# Mutating a minibinder against a RICIN domain-containing protein

The target was a RICIN domain-containing protein from Saccharothrix.

Target sequence: MAGRLMRIAWVGVLVASALMGGAGAGSAEVVPGQVVFENAGSDERCLDVASYATGTSATLYGCYGGVSQTWVREENGSISNLGSGRTMCLDVSSYADYTPVVLYPCYNTASQQWTVTTGNKVRNVGGGGGICLDVQFYTDYTPALIFPCQVTQSQVWPPW

Starting binder: MSEEQKEFVHKYLSPELQKLFEKLVKKAEEYQEEDPDLPPEFSEAVLEMVILGIAAMVARGEADDEGLKEYLESMIDSIEKKLEEVKKEQ

The predicted pose of the binder on its target:
Amino acid sequence: MAGRLMRIAWVGVLVASALMGGAGAGSAEVVPGQVVFENAGSDERCLDVASYATGTSATLYGCYGGVSQTWVREENGSISNLGSGRTMCLDVSSYADYTPVVLYPCYNTASQQWTVTTGNKVRNVGGGGGICLDVQFYTDYTPALIFPCQVTQSQVWPPW
Amino acid sequence: MSEEQKEFVHKYLSPELQKLFEKLVKKAEEYQEEDPDLPPEFSEAVLEMVILGIAAMVARGEADDEGLKEYLESMIDSIEKKLEEVKKEQ
Repeated sequence: MAGRLMRIAWVGVLVASALMGGAGAGSAEVVPGQVVFENAGSDERCLDVASYATGTSATLYGCYGGVSQTWVREENGSISNLGSGRTMCLDVSSYADYTPVVLYPCYNTASQQWTVTTGNKVRNVGGGGGICLDVQFYTDYTPALIFPCQVTQSQVWPPW
Repeated sequence: MSEEQKEFVHKYLSPELQKLFEKLVKKAEEYQEEDPDLPPEFSEAVLEMVILGIAAMVARGEADDEGLKEYLESMIDSIEKKLEEVKKEQ
């Protein structure tokens, strides 16, 4: 039941987001909390977005240091995208395993709140503290998703 | 696959690439059957992951037939490596 509704919502949101385009221009200045999330299991791939539209999936992409791969850890716990002008935040539509992490307008909801552990795991606060940013594969375009926190390189995101 | 997912695949993949996509899905299903640690929804999650990856390629202007073929083949290779690892443990 939940999987069917989640799939329909994700596909529908993704299609609409691709048509709406990006929200704003990125900043060239260094911003407090600015970070690039490189995936430790991958061969130099970073958390990236291909557009700034609502529902855009965050995916792995080769690290190139652009604003689409630059995130801001906001004081309220959200993680905003610099290339979006910090108007779009990492979000999930559910807390089920394999839920894709997407851009959504920053509303400071629990689903948009994340903590970064000393082990460089990125945990979703709304998910109750046991759900981590993860990838199942290390290819370009692989969507980032949430999954139970465990000892694995796919959940380790050294910042730079 | 949902109706929306079928429409997406037919919109963005040529008939040849649709066969490659079908091969990918079958490999994900095979891996799910062989690995007892995978949940029953794993192959469906892989299907959704690949569709999201294609959408990201479209958004970047990288979804020509050559790019899509490389992406689908890299995903198949990744799944085949995982499947091989599981079979070695048998």

All structures and changes in binding described here were predicted by computation, and none was measured.

## The contacts with target Phe137 and Tyr98

The first step, K82R, scored below the starting design, which served as the template. Lys82, on binder helix 4, had rested against target Phe137. Arginine kept the positive charge but ended in a broader group, which may have fitted poorly beside the ring. The mutant could not be placed reliably on the target, so this remained a guess, and Lys82 stayed.

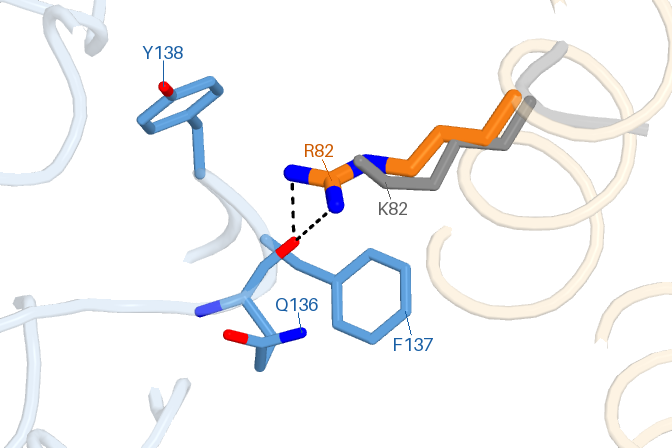
K82R, with the old side chain in gray, the new one in orange, and target Gln136, Phe137 and Tyr138 in blue. Here and below, any dashes link polar atoms that lie close in one sampled model; the discussion ignores those that don't recur across predictions.

With M75Q, also on helix 4, computed binding went down. Binder Met75 had touched target Phe137 and Thr139, whereas the mutant had no dependable position on the target. Glutamine is about as long as methionine, but its amide is costly to bury without hydrogen bonds, so the site probably preferred a nonpolar group. The mutation was dropped.

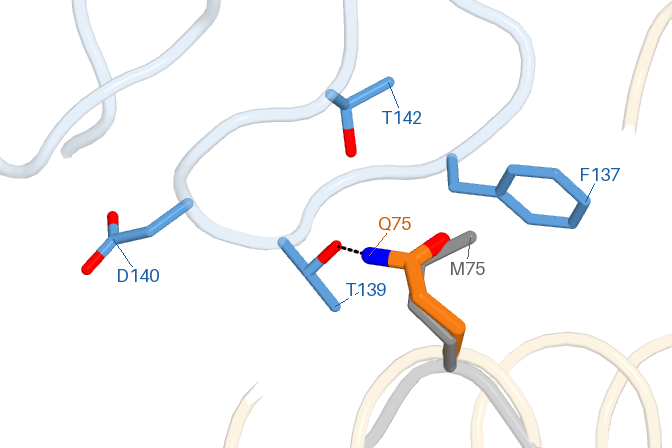
M75Q beside target Phe137, Thr139, Asp140 and Thr142.

F42R was predicted to impair binding and was discarded. Phe42, early in binder helix 3, had lain against target Tyr98. Trading an aromatic ring for a flexible, charged chain plausibly spoiled that pairing, although the mutant complex was too uncertain to show new contacts.

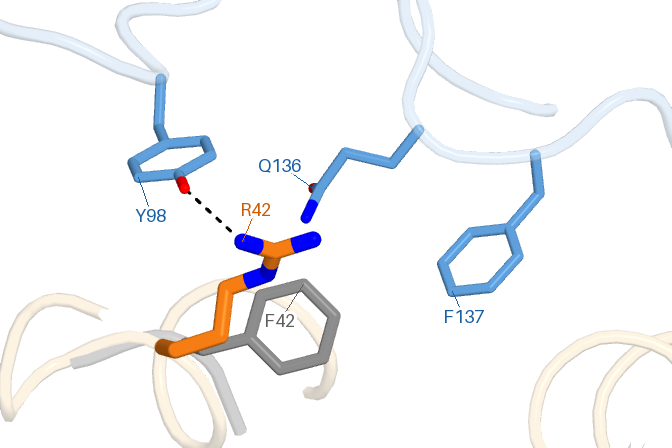
F42R with target Tyr98, Gln136 and Phe137.

## Binder helix 1 and the middle of helix 3

E4F left computed binding about the same. Neither glutamate nor phenylalanine at this helix 1 position made lasting contact with the target, so the added hydrophobic surface apparently found no partner. Elsewhere, binder Arg60 gained contact with target Tyr141 and lost its hydrogen bond to the backbone of target Val49. The template kept Glu4.

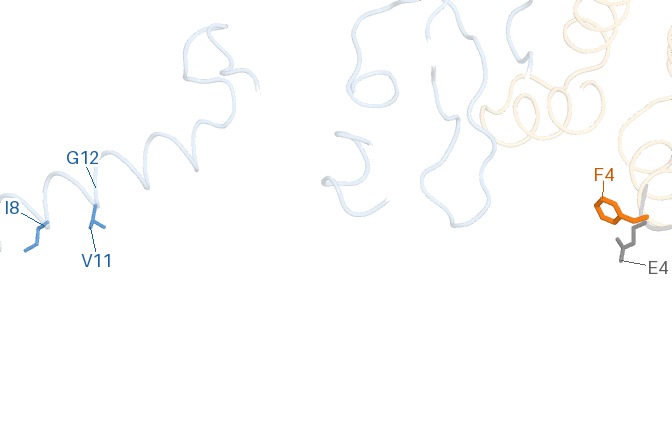
E4F with target Ile8, Val11 and Gly12.

F8W, on the same helix, scored level with the template and was not adopted. The larger ring, like the original, had no consistent target contact. Binder Lys82 gained a hydrogen bond to the backbone of target Gln136, while binder Arg60 lost its bond to target Val49, with no evident net benefit.

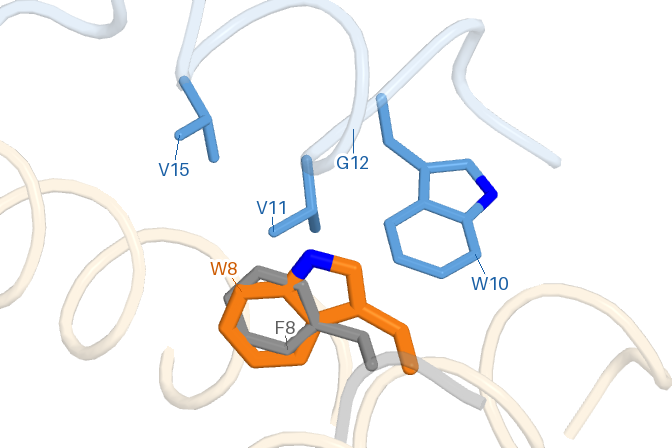
F8W with target Trp10, Val11, Gly12 and Val15.

The next step, M49F, scored below the template. Met49 on binder helix 3 lay at the heart of the interface, touching target Tyr98, Gln136, Phe137, Pro143 and Leu145. No trustworthy binding arrangement emerged for phenylalanine, whose rigid ring may have been too bulky for a space that methionine could bend into. The mutation was set aside.

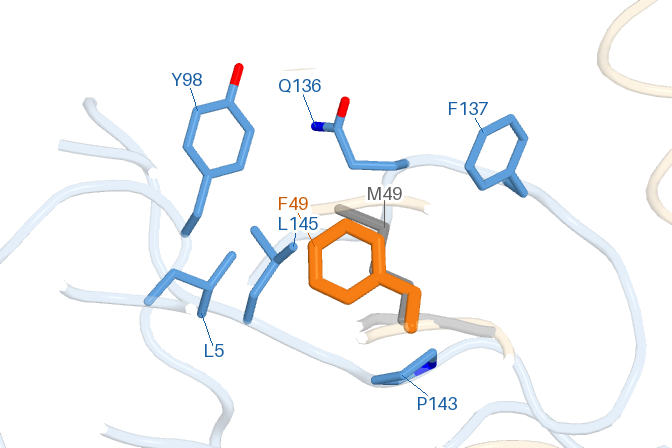
M49F among target Tyr98, Gln136, Phe137, Pro143 and Leu145.

## The edge around target Tyr61

Computed binding went down with E62I. From the loop after helix 3, binder Glu62 had formed hydrogen bonds with target Tyr61 and Tyr141. An isoleucine side chain could make neither, a likely reason for the decline, though the mutant's placement was uncertain. Glu62 was retained.

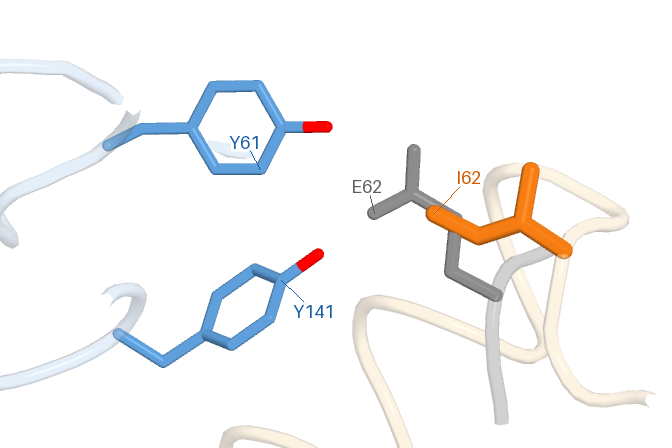
E62I beside target Tyr61 and Tyr141.

R60W made little difference to predicted binding. Arg60, late in binder helix 3, had formed a salt bridge with target Asp48, bonded to the Val49 backbone, and touched Ala50 and Tyr61. Tryptophan gave up the polar bonds but lay against all of those target residues and Tyr141 as well. Broader packing seemed to make up for the loss without exceeding it, and the template kept Arg60.

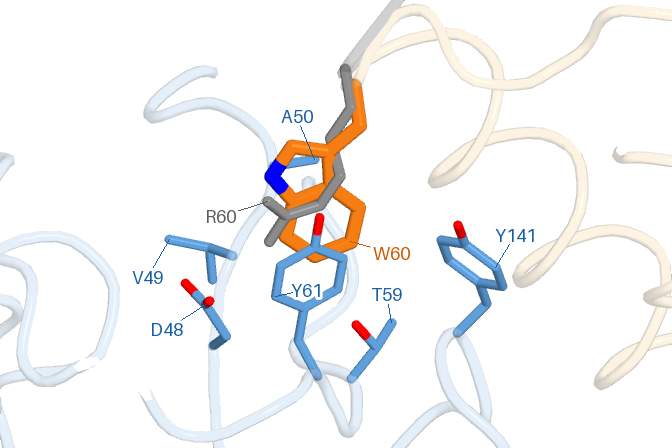
R60W with target Asp48, Val49, Ala50, Tyr61 and Tyr141.

## The start of binder helix 3

A45V scored far above the template. Both alanine and valine at this helix 3 position touched target Tyr98, so the gain came without a new partner. Valine's two extra methyl groups may have covered the aromatic ring more snugly. Meanwhile, binder Met49 lost contact with target Tyr98 and Leu145, and binder Arg60 lost its hydrogen bond to target Val49, a reminder that a longer list of contacts need not mean a better fit. The A45V design became the template.

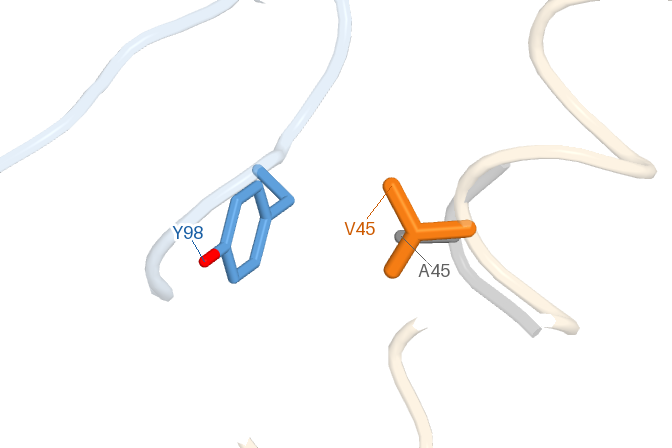
A45V beside target Tyr98.

E41T was predicted to improve binding. Position 41 sat in the binder loop just before helix 3, where neither residue held a steady contact with the target, so the contacts did not explain the gain. Removing a charge or altering the loop's shape might have contributed. The template now carried E41T+A45V.

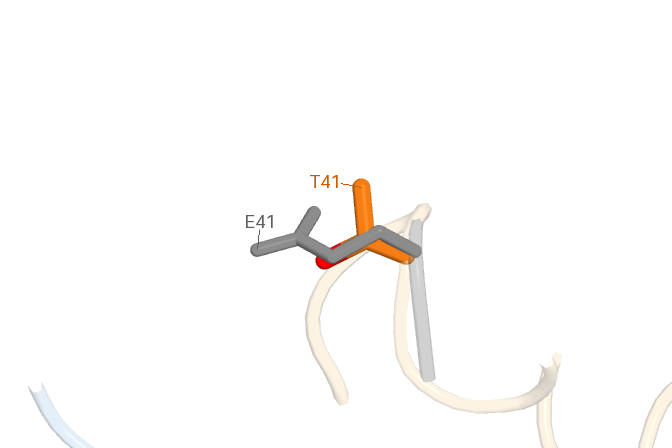
E41T, with the old binder overlaid on the new pose and no target residue near enough to be drawn.

## Along binder helix 3 and its flanking loops

With E62S, computed binding went down sharply. Serine preserved the hydrogen bond to target Tyr141 but lost the one to Tyr61, and new contacts from binder Ala56 and Arg60 to target Tyr141 did not compensate. Together with E62I, this suggested that the position needed both polarity and enough reach to engage both tyrosines. Glutamate offered both and stayed.

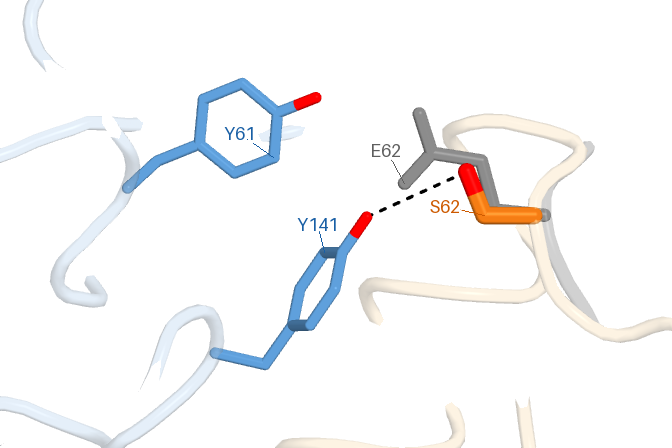
E62S with target Tyr61 and Tyr141.

A55Y scored about the same as the template and was not carried forward. Although position 55 lay on the binder's main contact helix, neither alanine nor tyrosine engaged the target consistently, so the large ring apparently had little to add.

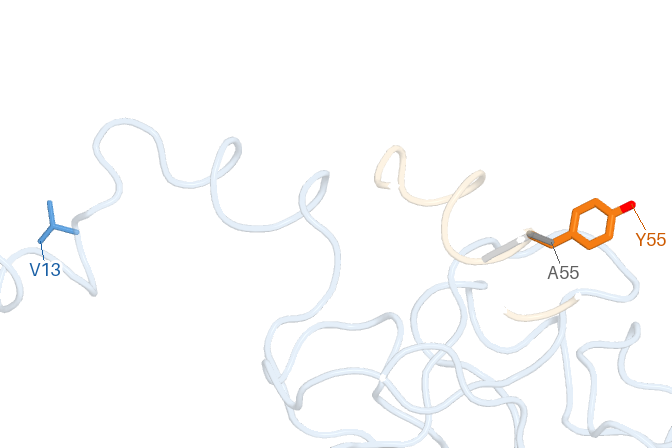
A55Y with target Val13.

M49Q was predicted to impair binding. In the current template, binder Met49 touched target Gln136, Phe137 and Pro143, and glutamine kept only Pro143. The binder also shifted on the target, bringing its Phe42 against target Gln136. As at position 75, a polar amide seemed a poor substitute for methionine near the target's Phe137 ring, and the mutation was rejected.

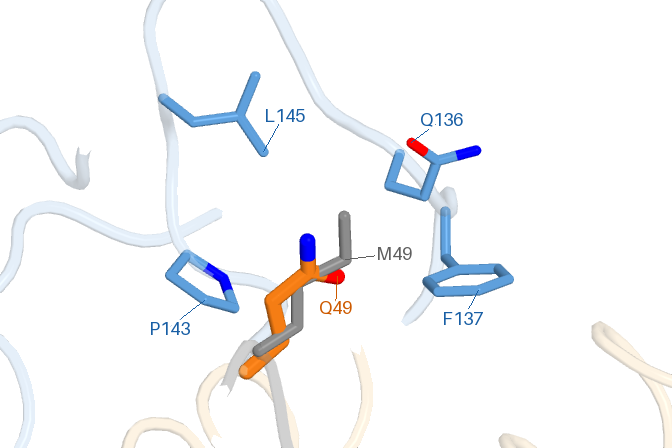
M49Q among target Gln136, Phe137, Pro143 and Leu145.

With M49I, computed binding went up. Isoleucine maintained the contacts with target Gln136, Phe137 and Pro143, although binder Leu52 lost touch with target Ser57. Being nonpolar, smaller than phenylalanine and less flexible than methionine, it may have filled the site with less freedom to lose on binding. That reading fitted all the variants here, though phenylalanine had been tried on an earlier template. The template became E41T+A45V+M49I.

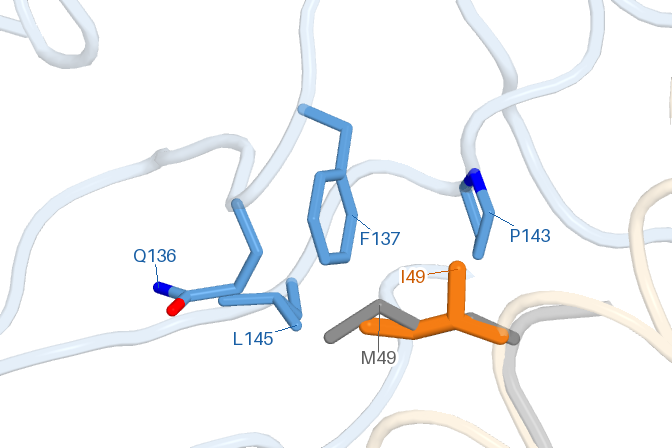
M49I among target Gln136, Phe137, Pro143 and Leu145.

P39R scored far below the template. Pro39, in the binder loop leading to helix 3, had sat against target Tyr98, whereas arginine only grazed target Asp97. Proline rings pair well with aromatic rings and also stiffen loops, and a glancing approach to an opposite charge probably replaced neither benefit. Pro39 remained.

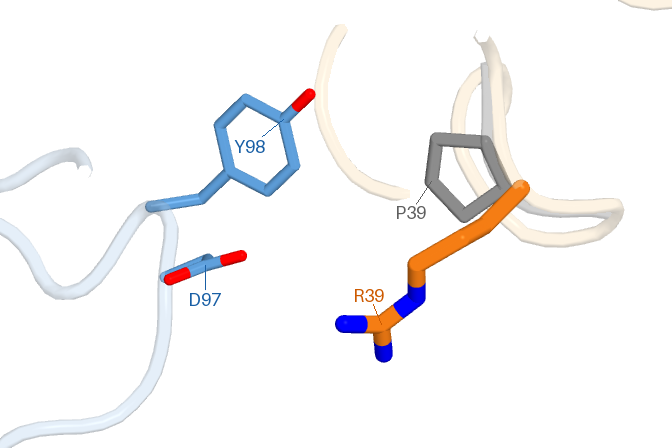
P39R beside target Asp97 and Tyr98.

The reversion V45A sent computed binding steeply down. Alanine still touched target Tyr98, but binder Phe42 lost that ring and binder Ala59 lost target Ala50. Contacts gained between binder Ile49 and target Leu145, and between binder Ala56 and target Tyr141, did not offset the change. Valine's extra bulk thus appeared to matter in this template too, perhaps by setting how the helix was seated, and Val45 was kept.

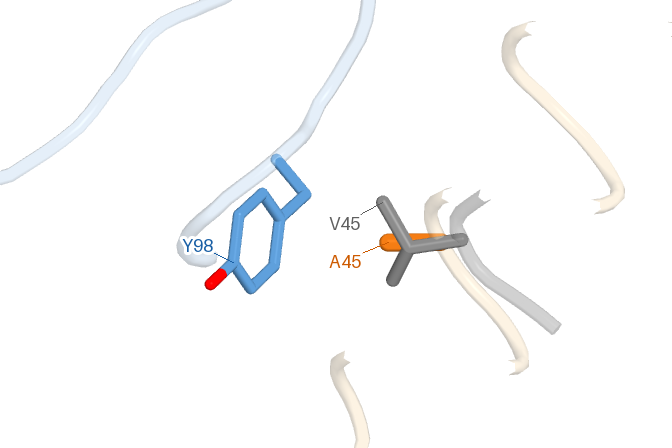
V45A beside target Tyr98.

L52N was predicted to impair binding severely. Leu52 on binder helix 3 had nestled against target Pro100 and Pro143. Asparagine kept Pro143 and formed a hydrogen bond with target Ser57, but lost Pro100. A new hydrogen bond often just replaces one made with water, and here it probably could not repay the lost hydrophobic contact. The template was unchanged.

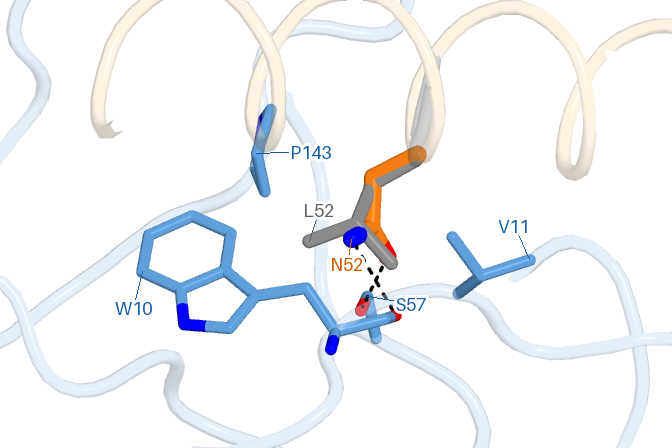
L52N, with the old binder overlaid on the new pose, near target Trp10, Val11, Ser57 and Pro143.

## The whole interface

The best design carried E41T+A45V+M49I. It scored far above the starting binder, and its interface was predicted with confidence.

Final binder: MSEEQKEFVHKYLSPELQKLFEKLVKKAEEYQEEDPDLPPTFSEVVLEIVILGIAAMVARGEADDEGLKEYLESMIDSIEKKLEEVKKEQ

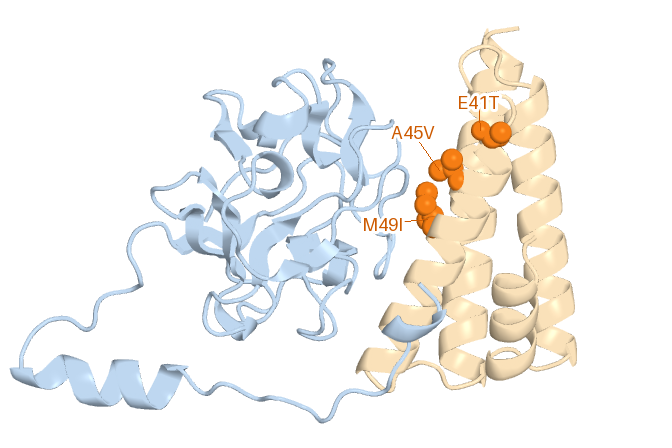
The final complex, with the target in pale blue, the binder in pale orange, and side chains that differ from the start as orange spheres.

The predictions favored a binder that met the target's exposed aromatic rings and prolines with closely fitting nonpolar side chains. Target Tyr98 was best served by binder Pro39, Phe42 and Val45, the source of the largest gain. The patch around target Gln136, Phe137, Pro143 and Pro100 favored medium-sized aliphatic residues, with isoleucine at binder position 49 and leucine at 52. Beside target Phe137, binder Met75 and Lys82 each fared better than the one replacement tried. Binder Val46, Ser78 and Ile79 also lined that ring, and binder Met57 and Tyr71 met target Tyr141, but these went untested.

At the polar edge, the predictions favored binder Glu62, which bonded to both target Tyr61 and Tyr141, while position 60 accepted arginine or tryptophan. Threonine was preferred to glutamate at 41 for reasons the contacts did not reveal. The changes to avoid were polar amides at 49, 52 and 75, phenylalanine at 49, arginine at 39, 42 and 82, and a short or nonpolar side chain at 62. Larger aromatic residues at 4, 8 and 55, which lacked a steady partner on the target, brought no predicted benefit.